Side-chain requirements for a minibinder against an archaeal OB fold

A surface that mixes exposed aromatic rings with charged side chains poses a double problem: a binder must cover the rings without depriving the neighbouring charges of water or a partner. The target here, an archaeal single-stranded DNA binding protein with an Ssb-like OB fold, presents such a surface.

Target sequence: MKVSELKARTPVDEIELEITSKGEIRKWANEKGSGTVCNCAGKDETGEVSLSLWNEQTDQVNEGDKIKISNGYCSEFRGQIQLGTGKQGTLEVLK

Starting minibinder, 94 residues: GEEYKLGTAYYISFYDEDGFIRYMIEAVYDEDKKIFYLLELVNPNGVLIKNMKIPADEIKDFIKKVRKKFGLEDYEVVVGEEDIAVPLSFFKNQ

Modelled complex:
Amino acid sequence: MKVSELKARTPVDEIELEITSKGEIRKWANEKGSGTVCNCAGKDETGEVSLSLWNEQTDQVNEGDKIKISNGYCSEFRGQIQLGTGKQGTLEVLK
Amino acid sequence: GEEYKLGTAYYISFYDEDGFIRYMIEAVYDEDKKIFYLLELVNPNGVLIKNMKIPADEIKDFIKKVRKKFGLEDYEVVVGEEDIAVPLSFFKNQ
């Protein structure tokens, strides 16, 4: 699947992206725990999309890396598509 | 032109258990007055709260009330901040 085909509230079987930007690693917290989160952008030949890195991913993924998301999902907030793995998906750094 | 002073923008983001942002608070902090000017609390459907003044020593209790009111206790909360140039006219309109 390509970035230009992403639609809100739709599953994403597989997509490969090059990370074009990685924001500041920040802490998240709630009543049950805490960890890290980092907003980033990834691209392919058809466009660019926002995604978030969580916990261990915040250290594993760097600008310029190629990643593959499997069994992912798309959401929308304030008119912007957000790509993620959700509970069921995975993110793999490709070498 | 318009006069400016340095301020701090805060973005308080609420992520659901699947890692998607569902709610956001955008606010500007005035260090001199120690007041958060809450611009908006939004979800995907629109603006839920806007244009409130919250003293700095009350902000944590306010966020706790927001979480309870909208059922966000289990959401992962991320606080981002950014130094900004704020038009002085902004403070006159609050």

In the starting design, binder residues 15 to 24 lie against target W54, Y73, S75, F77 and K87. The binder's third strand meets target F77 and R78, and its fifth runs alongside target residues 26 to 29. All structures are models, and every effect on binding is predicted by scoring them, not measured. Each round mutates the binder and compares the variant with the running best, which is replaced only by a superior design.

1. E73M replaces a loop glutamate that only grazes target N30 and E31. The score is essentially unchanged. The methionine rests against target E31, while binder P44 loses its contact with target F77, so the added nonpolar surface brings no evident net benefit.

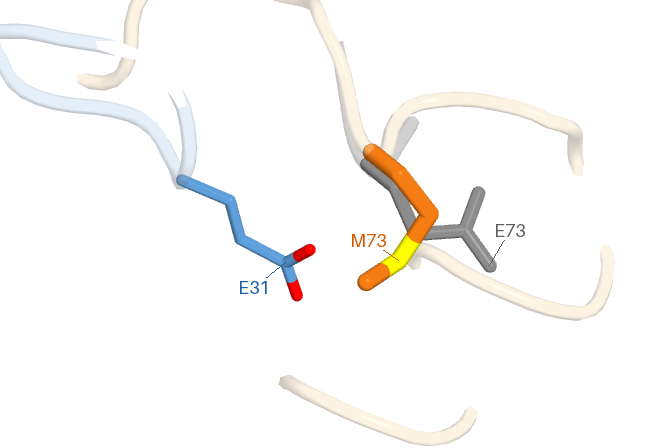
E73M beside target E31, with the old side chain in gray, the new one in orange and target residues in blue. Here and below, any dashes link polar atoms that lie close in one sampled model; the discussion ignores those that don't recur across predictions.

2. E81D shortens a fifth-strand glutamate that lies just within reach of target R26. The variant is inferior by the score and cannot be placed reliably on the target. Aspartate may hold its charge too far from the arginine, although so faint a contact is a thin explanation.

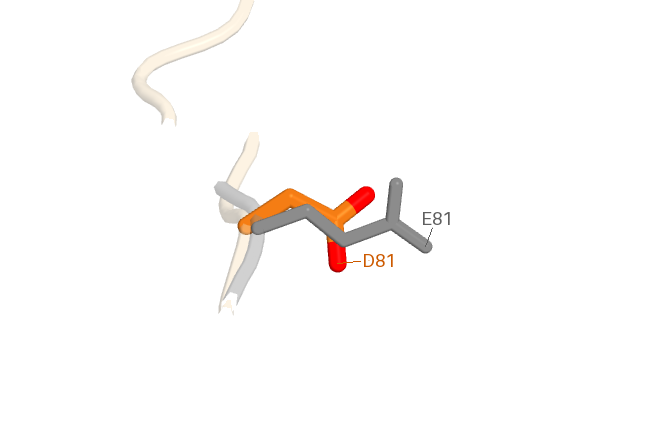
E81D, with no target residue close enough to be drawn.

3. E73R reverses the charge of the loop residue at the fringe of target N30 and E31. It scores about level with the running best. Arginine lies against target E31, but the opposite charges yield no apparent advantage, perhaps because water screens them.

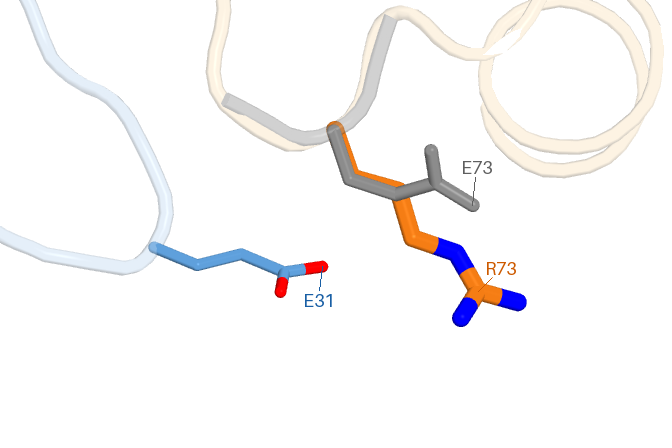
E73R with target E31.

4. E73S puts a small polar group in place of the same glutamate, near target N30 and E31. Predicted stability stays much the same. Serine skims both residues as glutamate does, and the tolerance of such different side chains suggests that position 73 contributes little.

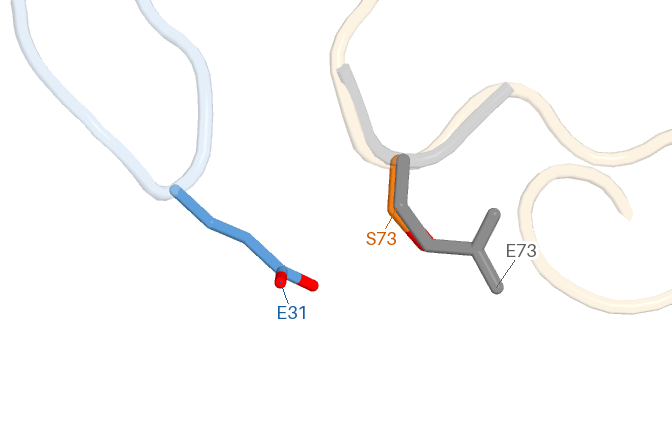
E73S next to target E31.

5. F20W enlarges a loop phenylalanine seated on target Y73, S75 and G84. The mutation is predicted to destabilize the complex, and no dependable binding geometry emerges. Because glycine has no side chain, target G84 may leave a shallow hollow that fits a phenyl ring better than an indole.

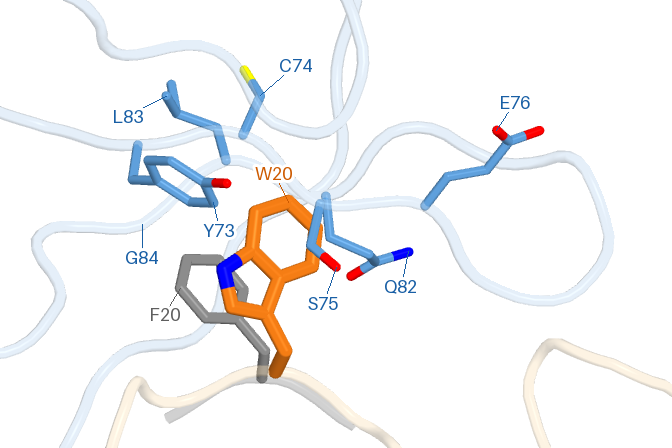
F20W, overlaid on the earlier design's pose, among target Y73, S75, Q82 and G84.

6. Y23H alters a second-strand tyrosine in marginal contact with target F77. By the score the variant is inferior, and its placement is uncertain. The contacts do not explain this, though a smaller, more polar ring might support the binder's own sheet less well.

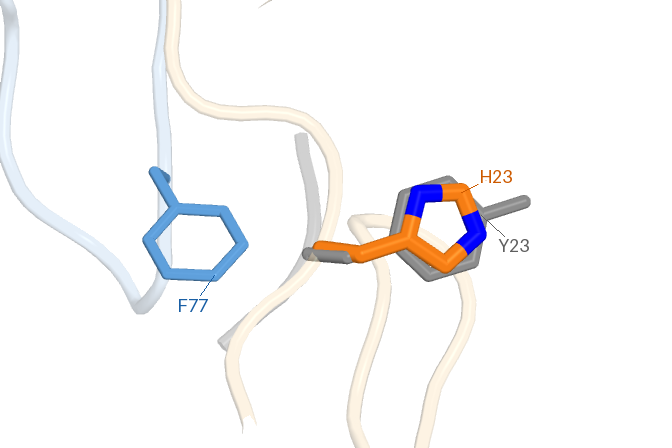
Y23H near target F77.

7. F20I and V77M together change the ring on target Y73, S75 and G84 and a fifth-strand valine whose backbone hydrogen-bonds to that of target A29. The pair is predicted to destabilize the complex and leaves its geometry unresolved. Branched isoleucine may substitute poorly for a flat ring, but either mutation could be responsible.

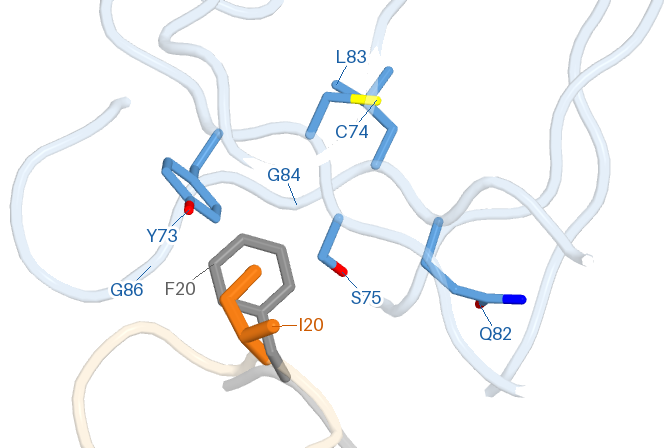
F20I with target Y73, S75, Q82 and G84.

8. G80R adds a long, positive side chain to a fifth-strand glycine that scarcely meets target R26. The result is inferior by the score, with no well-defined arrangement of the partners. Repulsion between the arginines is plausible, as is simple crowding.

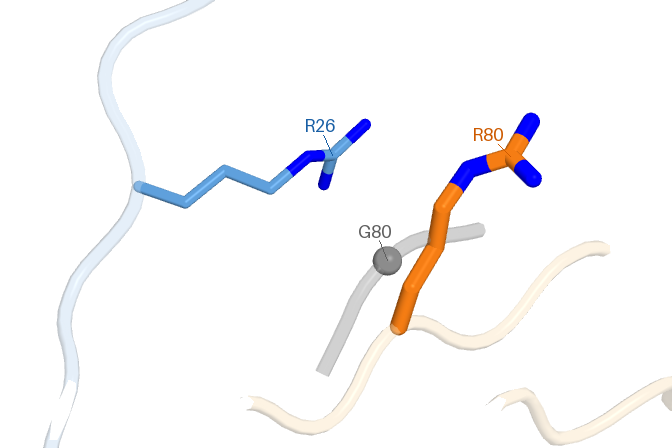
G80R beside target R26.

9. F20E puts an acid in place of the ring on target Y73, S75 and G84, while K64E changes a first-helix lysine with no persistent target contact. Destabilization is predicted, and the binder finds no convincing position. Burying a carboxylate at position 20 is probably costly, although its effect cannot be separated from that of K64E.

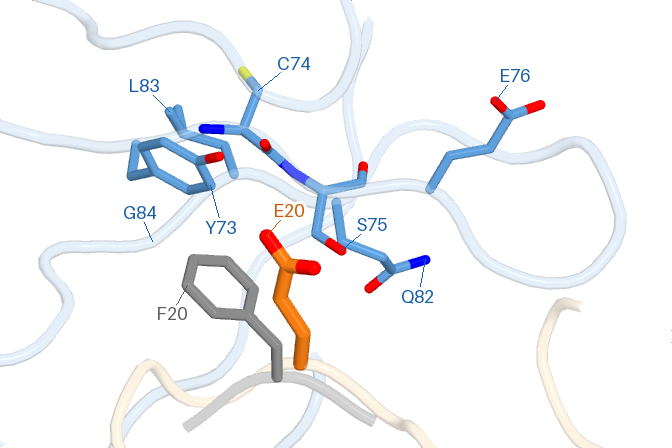
F20E, overlaid on the earlier design's pose, with target Y73, S75, E76 and G84.

10. Y15N removes the first-strand tyrosine that lies against target W54. This variant is inferior by the score, and its contacts cannot be assigned with confidence. Asparagine is probably too short and polar to cover the tryptophan as an aromatic ring does.

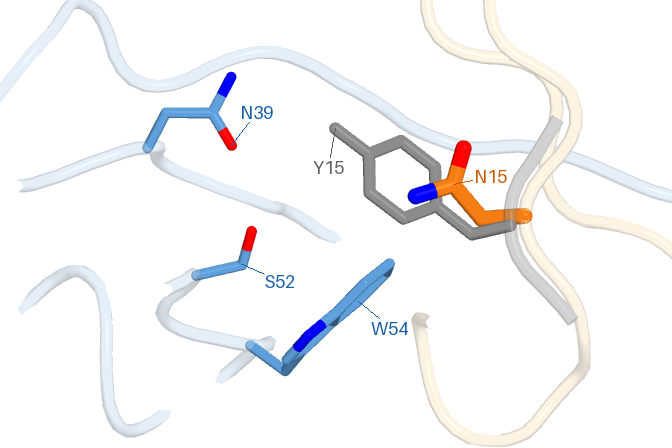
Y15N, overlaid on the earlier design's pose, near target N39, S52 and W54.

11. Y23W enlarges the second-strand tyrosine at the edge of target F77. The score hardly moves. Tryptophan remains just as peripheral, and binder P44 ceases to lie against target F77. Taken with Y23H, this suggests that a large aromatic ring suits the position, possibly for the sake of the binder's fold.

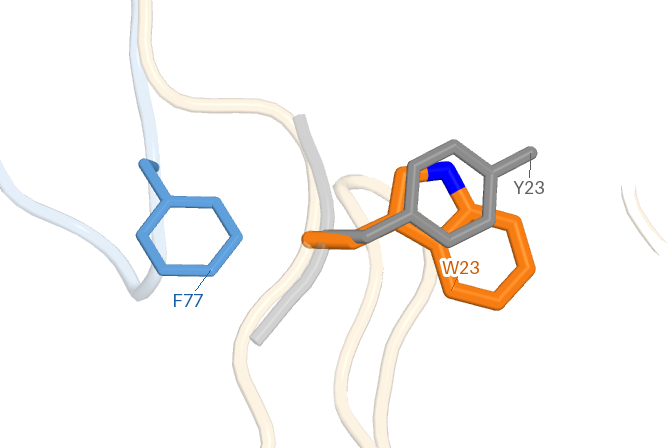
Y23W with target F77.

12. V78Q introduces an amide where a fifth-strand valine nestles among target R26, W28 and V37. The modelled complex is destabilized and has no trustworthy geometry. A compact hydrocarbon presumably suits this largely nonpolar niche, whereas glutamine needs more room and hydrogen-bond partners.

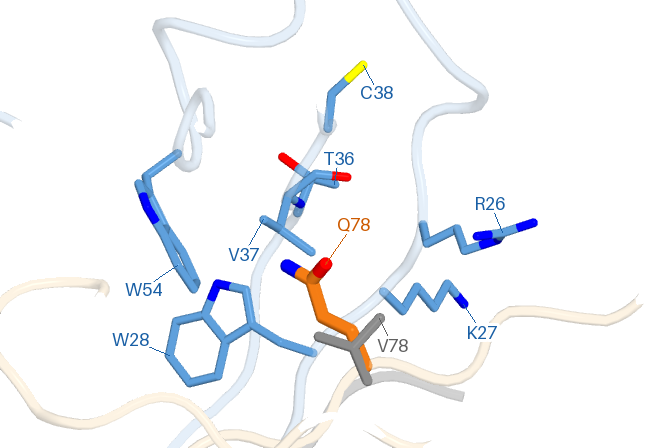
V78Q, overlaid on the earlier design's pose, among target R26, W28 and V37.

13. D18L and G19M alter adjacent loop residues, an aspartate that brushes target G86 and K87 and a glycine that brushes target W54. The double mutant is inferior by the score, and how it would sit is unclear. Aspartate and glycine both favor tight turns, so their loss may distort the loop that presents binder F20.

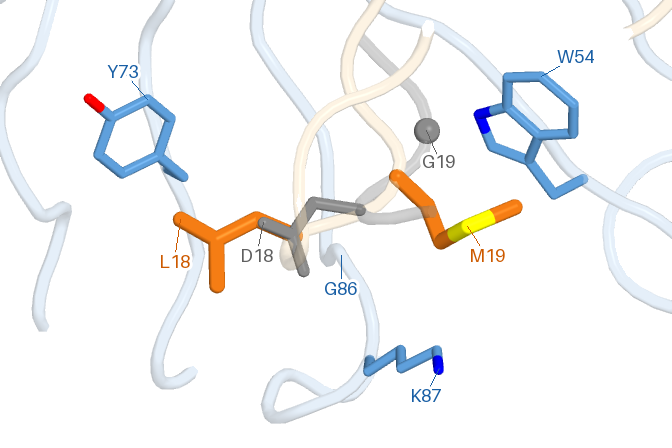
D18L and G19M with target W54, Y73, G86 and K87.

14. E76D and V79L both fall in the fifth strand, where the glutamate rests on target W28 and the valine lightly meets target R26 and K27. Their combined effect on the score is negligible. Aspartate keeps the W28 contact and hydrogen-bonds to target N30, while leucine only grazes R26. Binder D74 loses its backbone hydrogen bond to N30, so one bond may simply replace another.

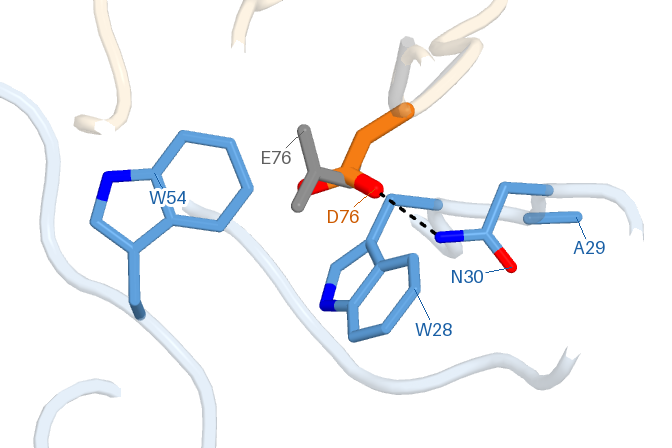
E76D with target W28, A29, N30 and W54.

15. I21M exchanges a branched loop residue on target F77 for a flexible, unbranched one. The mutation is predicted to stabilize the complex, and the variant becomes the running best. Methionine stays on F77, and a backbone hydrogen bond now links it to target Q82. Binder F20 also reaches Q82, and binder M24 reaches target R78, suggesting that removing the branch lets the segment settle closer.

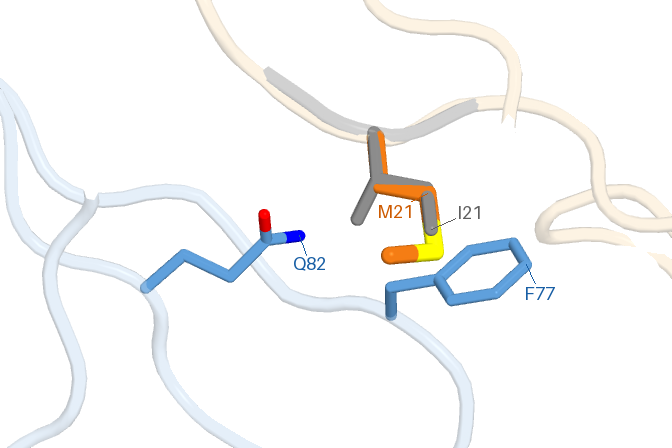
I21M beside target F77 and Q82.

16. F20L and Y23S remove the phenyl ring now touching target Y73, S75, Q82 and G84 and the tyrosine bordering target F77. The variant is inferior by the score to the running best, which carries I21M. Leucine keeps the ring's contacts except G84, and serine remains marginal. Binder D18 gains a main-chain hydrogen bond with target G86, while binder E73 loses packing against target E31. Poorer filling over G84 or weaker support from position 23 could each account for the result.

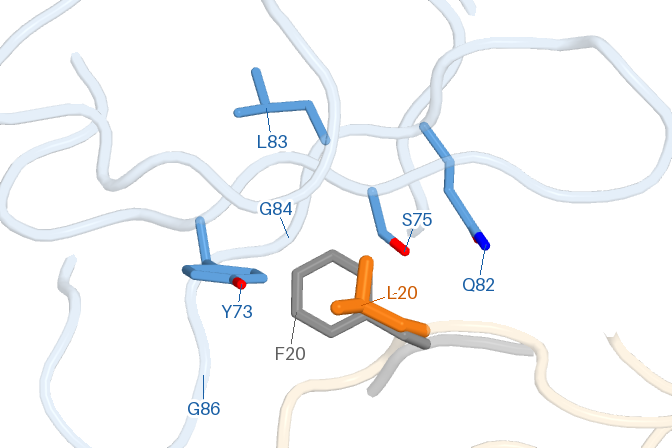
F20L among target Y73, S75, Q82 and G84.

17. P44E replaces a loop proline lying on target F77, and V77L lengthens the valine whose backbone pairs with target A29. The combination is superior by the score, and both mutations are carried forward. Glutamate only skirts target R9 and F77, leucine preserves the backbone pairing, and binder R67, in the first helix, gains a hydrogen bond to the backbone of A29. That bond or attraction to R9 may help, but neither mutation is tested alone.

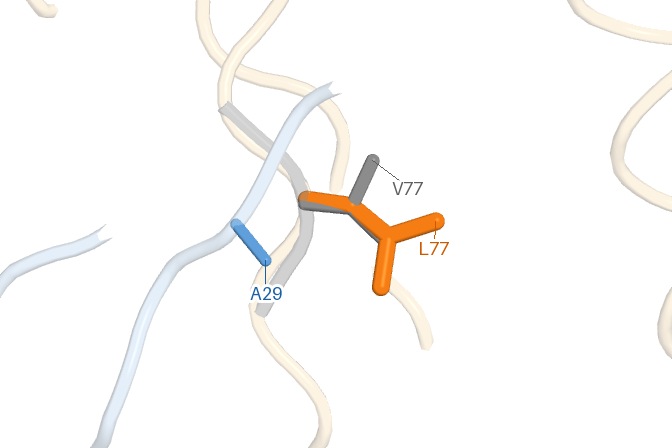
V77L alongside target A29.

18. M21E places a charge at the loop position that contacts target F77 and hydrogen-bonds through backbone to target Q82. The score shows no clear difference, so methionine is retained. Glutamate keeps both interactions, presumably laying its methylene groups on the ring. An unbranched shape therefore seems more important here than a nonpolar tip.

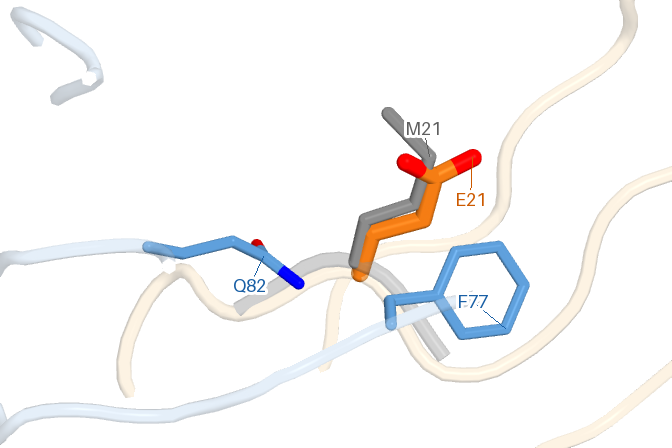
M21E with target F77 and Q82.

19. E76K reverses the charge of the fifth-strand glutamate, which in the running best lies against target W28 and W54. The mutation is predicted to stabilize the complex greatly and is kept. Lysine touches the same tryptophans, and binder V42 loses its contact with target R78, so the contacts alone do not explain the gain. A cation–π interaction is a reasonable inference: electron-rich indole faces favor a positive charge, which neither glutamate nor the earlier aspartate supplies.

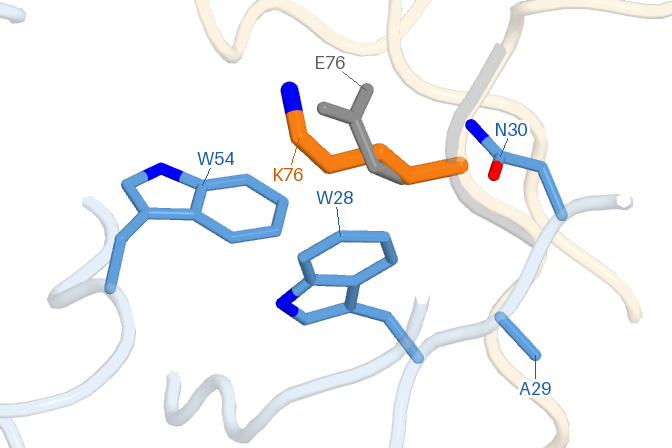
E76K with target W28, A29, N30 and W54.

The best design overall carries I21M, P44E, E76K and V77L. It is far superior to the start by the score, and its interface is predicted with confidence.

Final sequence: GEEYKLGTAYYISFYDEDGFMRYMIEAVYDEDKKIFYLLELVNENGVLIKNMKIPADEIKDFIKKVRKKFGLEDYKLVVGEEDIAVPLSFFKNQ

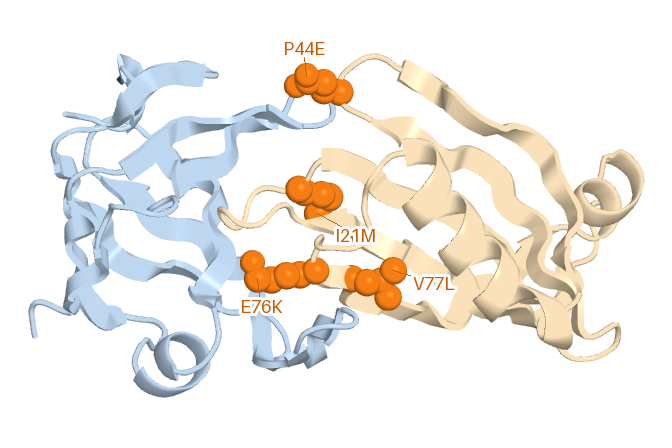
The whole final complex, with the target in pale blue, the binder in pale orange and the side chains that differ from the start as orange spheres.

The predictions favor a binder that gives each exposed aromatic group of the target a suitable partner. Binder position 76 is best served by a positive side chain against target W28 and W54, position 15 by an aromatic ring on W54, and position 78 by a compact nonpolar residue among target R26, W28 and V37. At position 20, phenylalanine is preferred over target Y73, S75 and G84, although only tryptophan is compared with it in isolation. Target F77 is best covered by an unbranched residue at position 21, together with binder M24 and V42.

Polar contacts frame this core in the final model. Binder L77 and R67 hydrogen-bond to the backbone of target A29, and binder R22 to target S75, while binder E17, E44 and D74 form salt bridges with target K87, R9 and K32, respectively. Binder position 73 tolerates varied chemistry. The predictions disfavor an amide at binder position 15 or 78, a smaller polar residue at 23, hydrophobic replacement of the D18–G19 pair, and either arginine at 80 or a shortened acid at 81 beside target R26.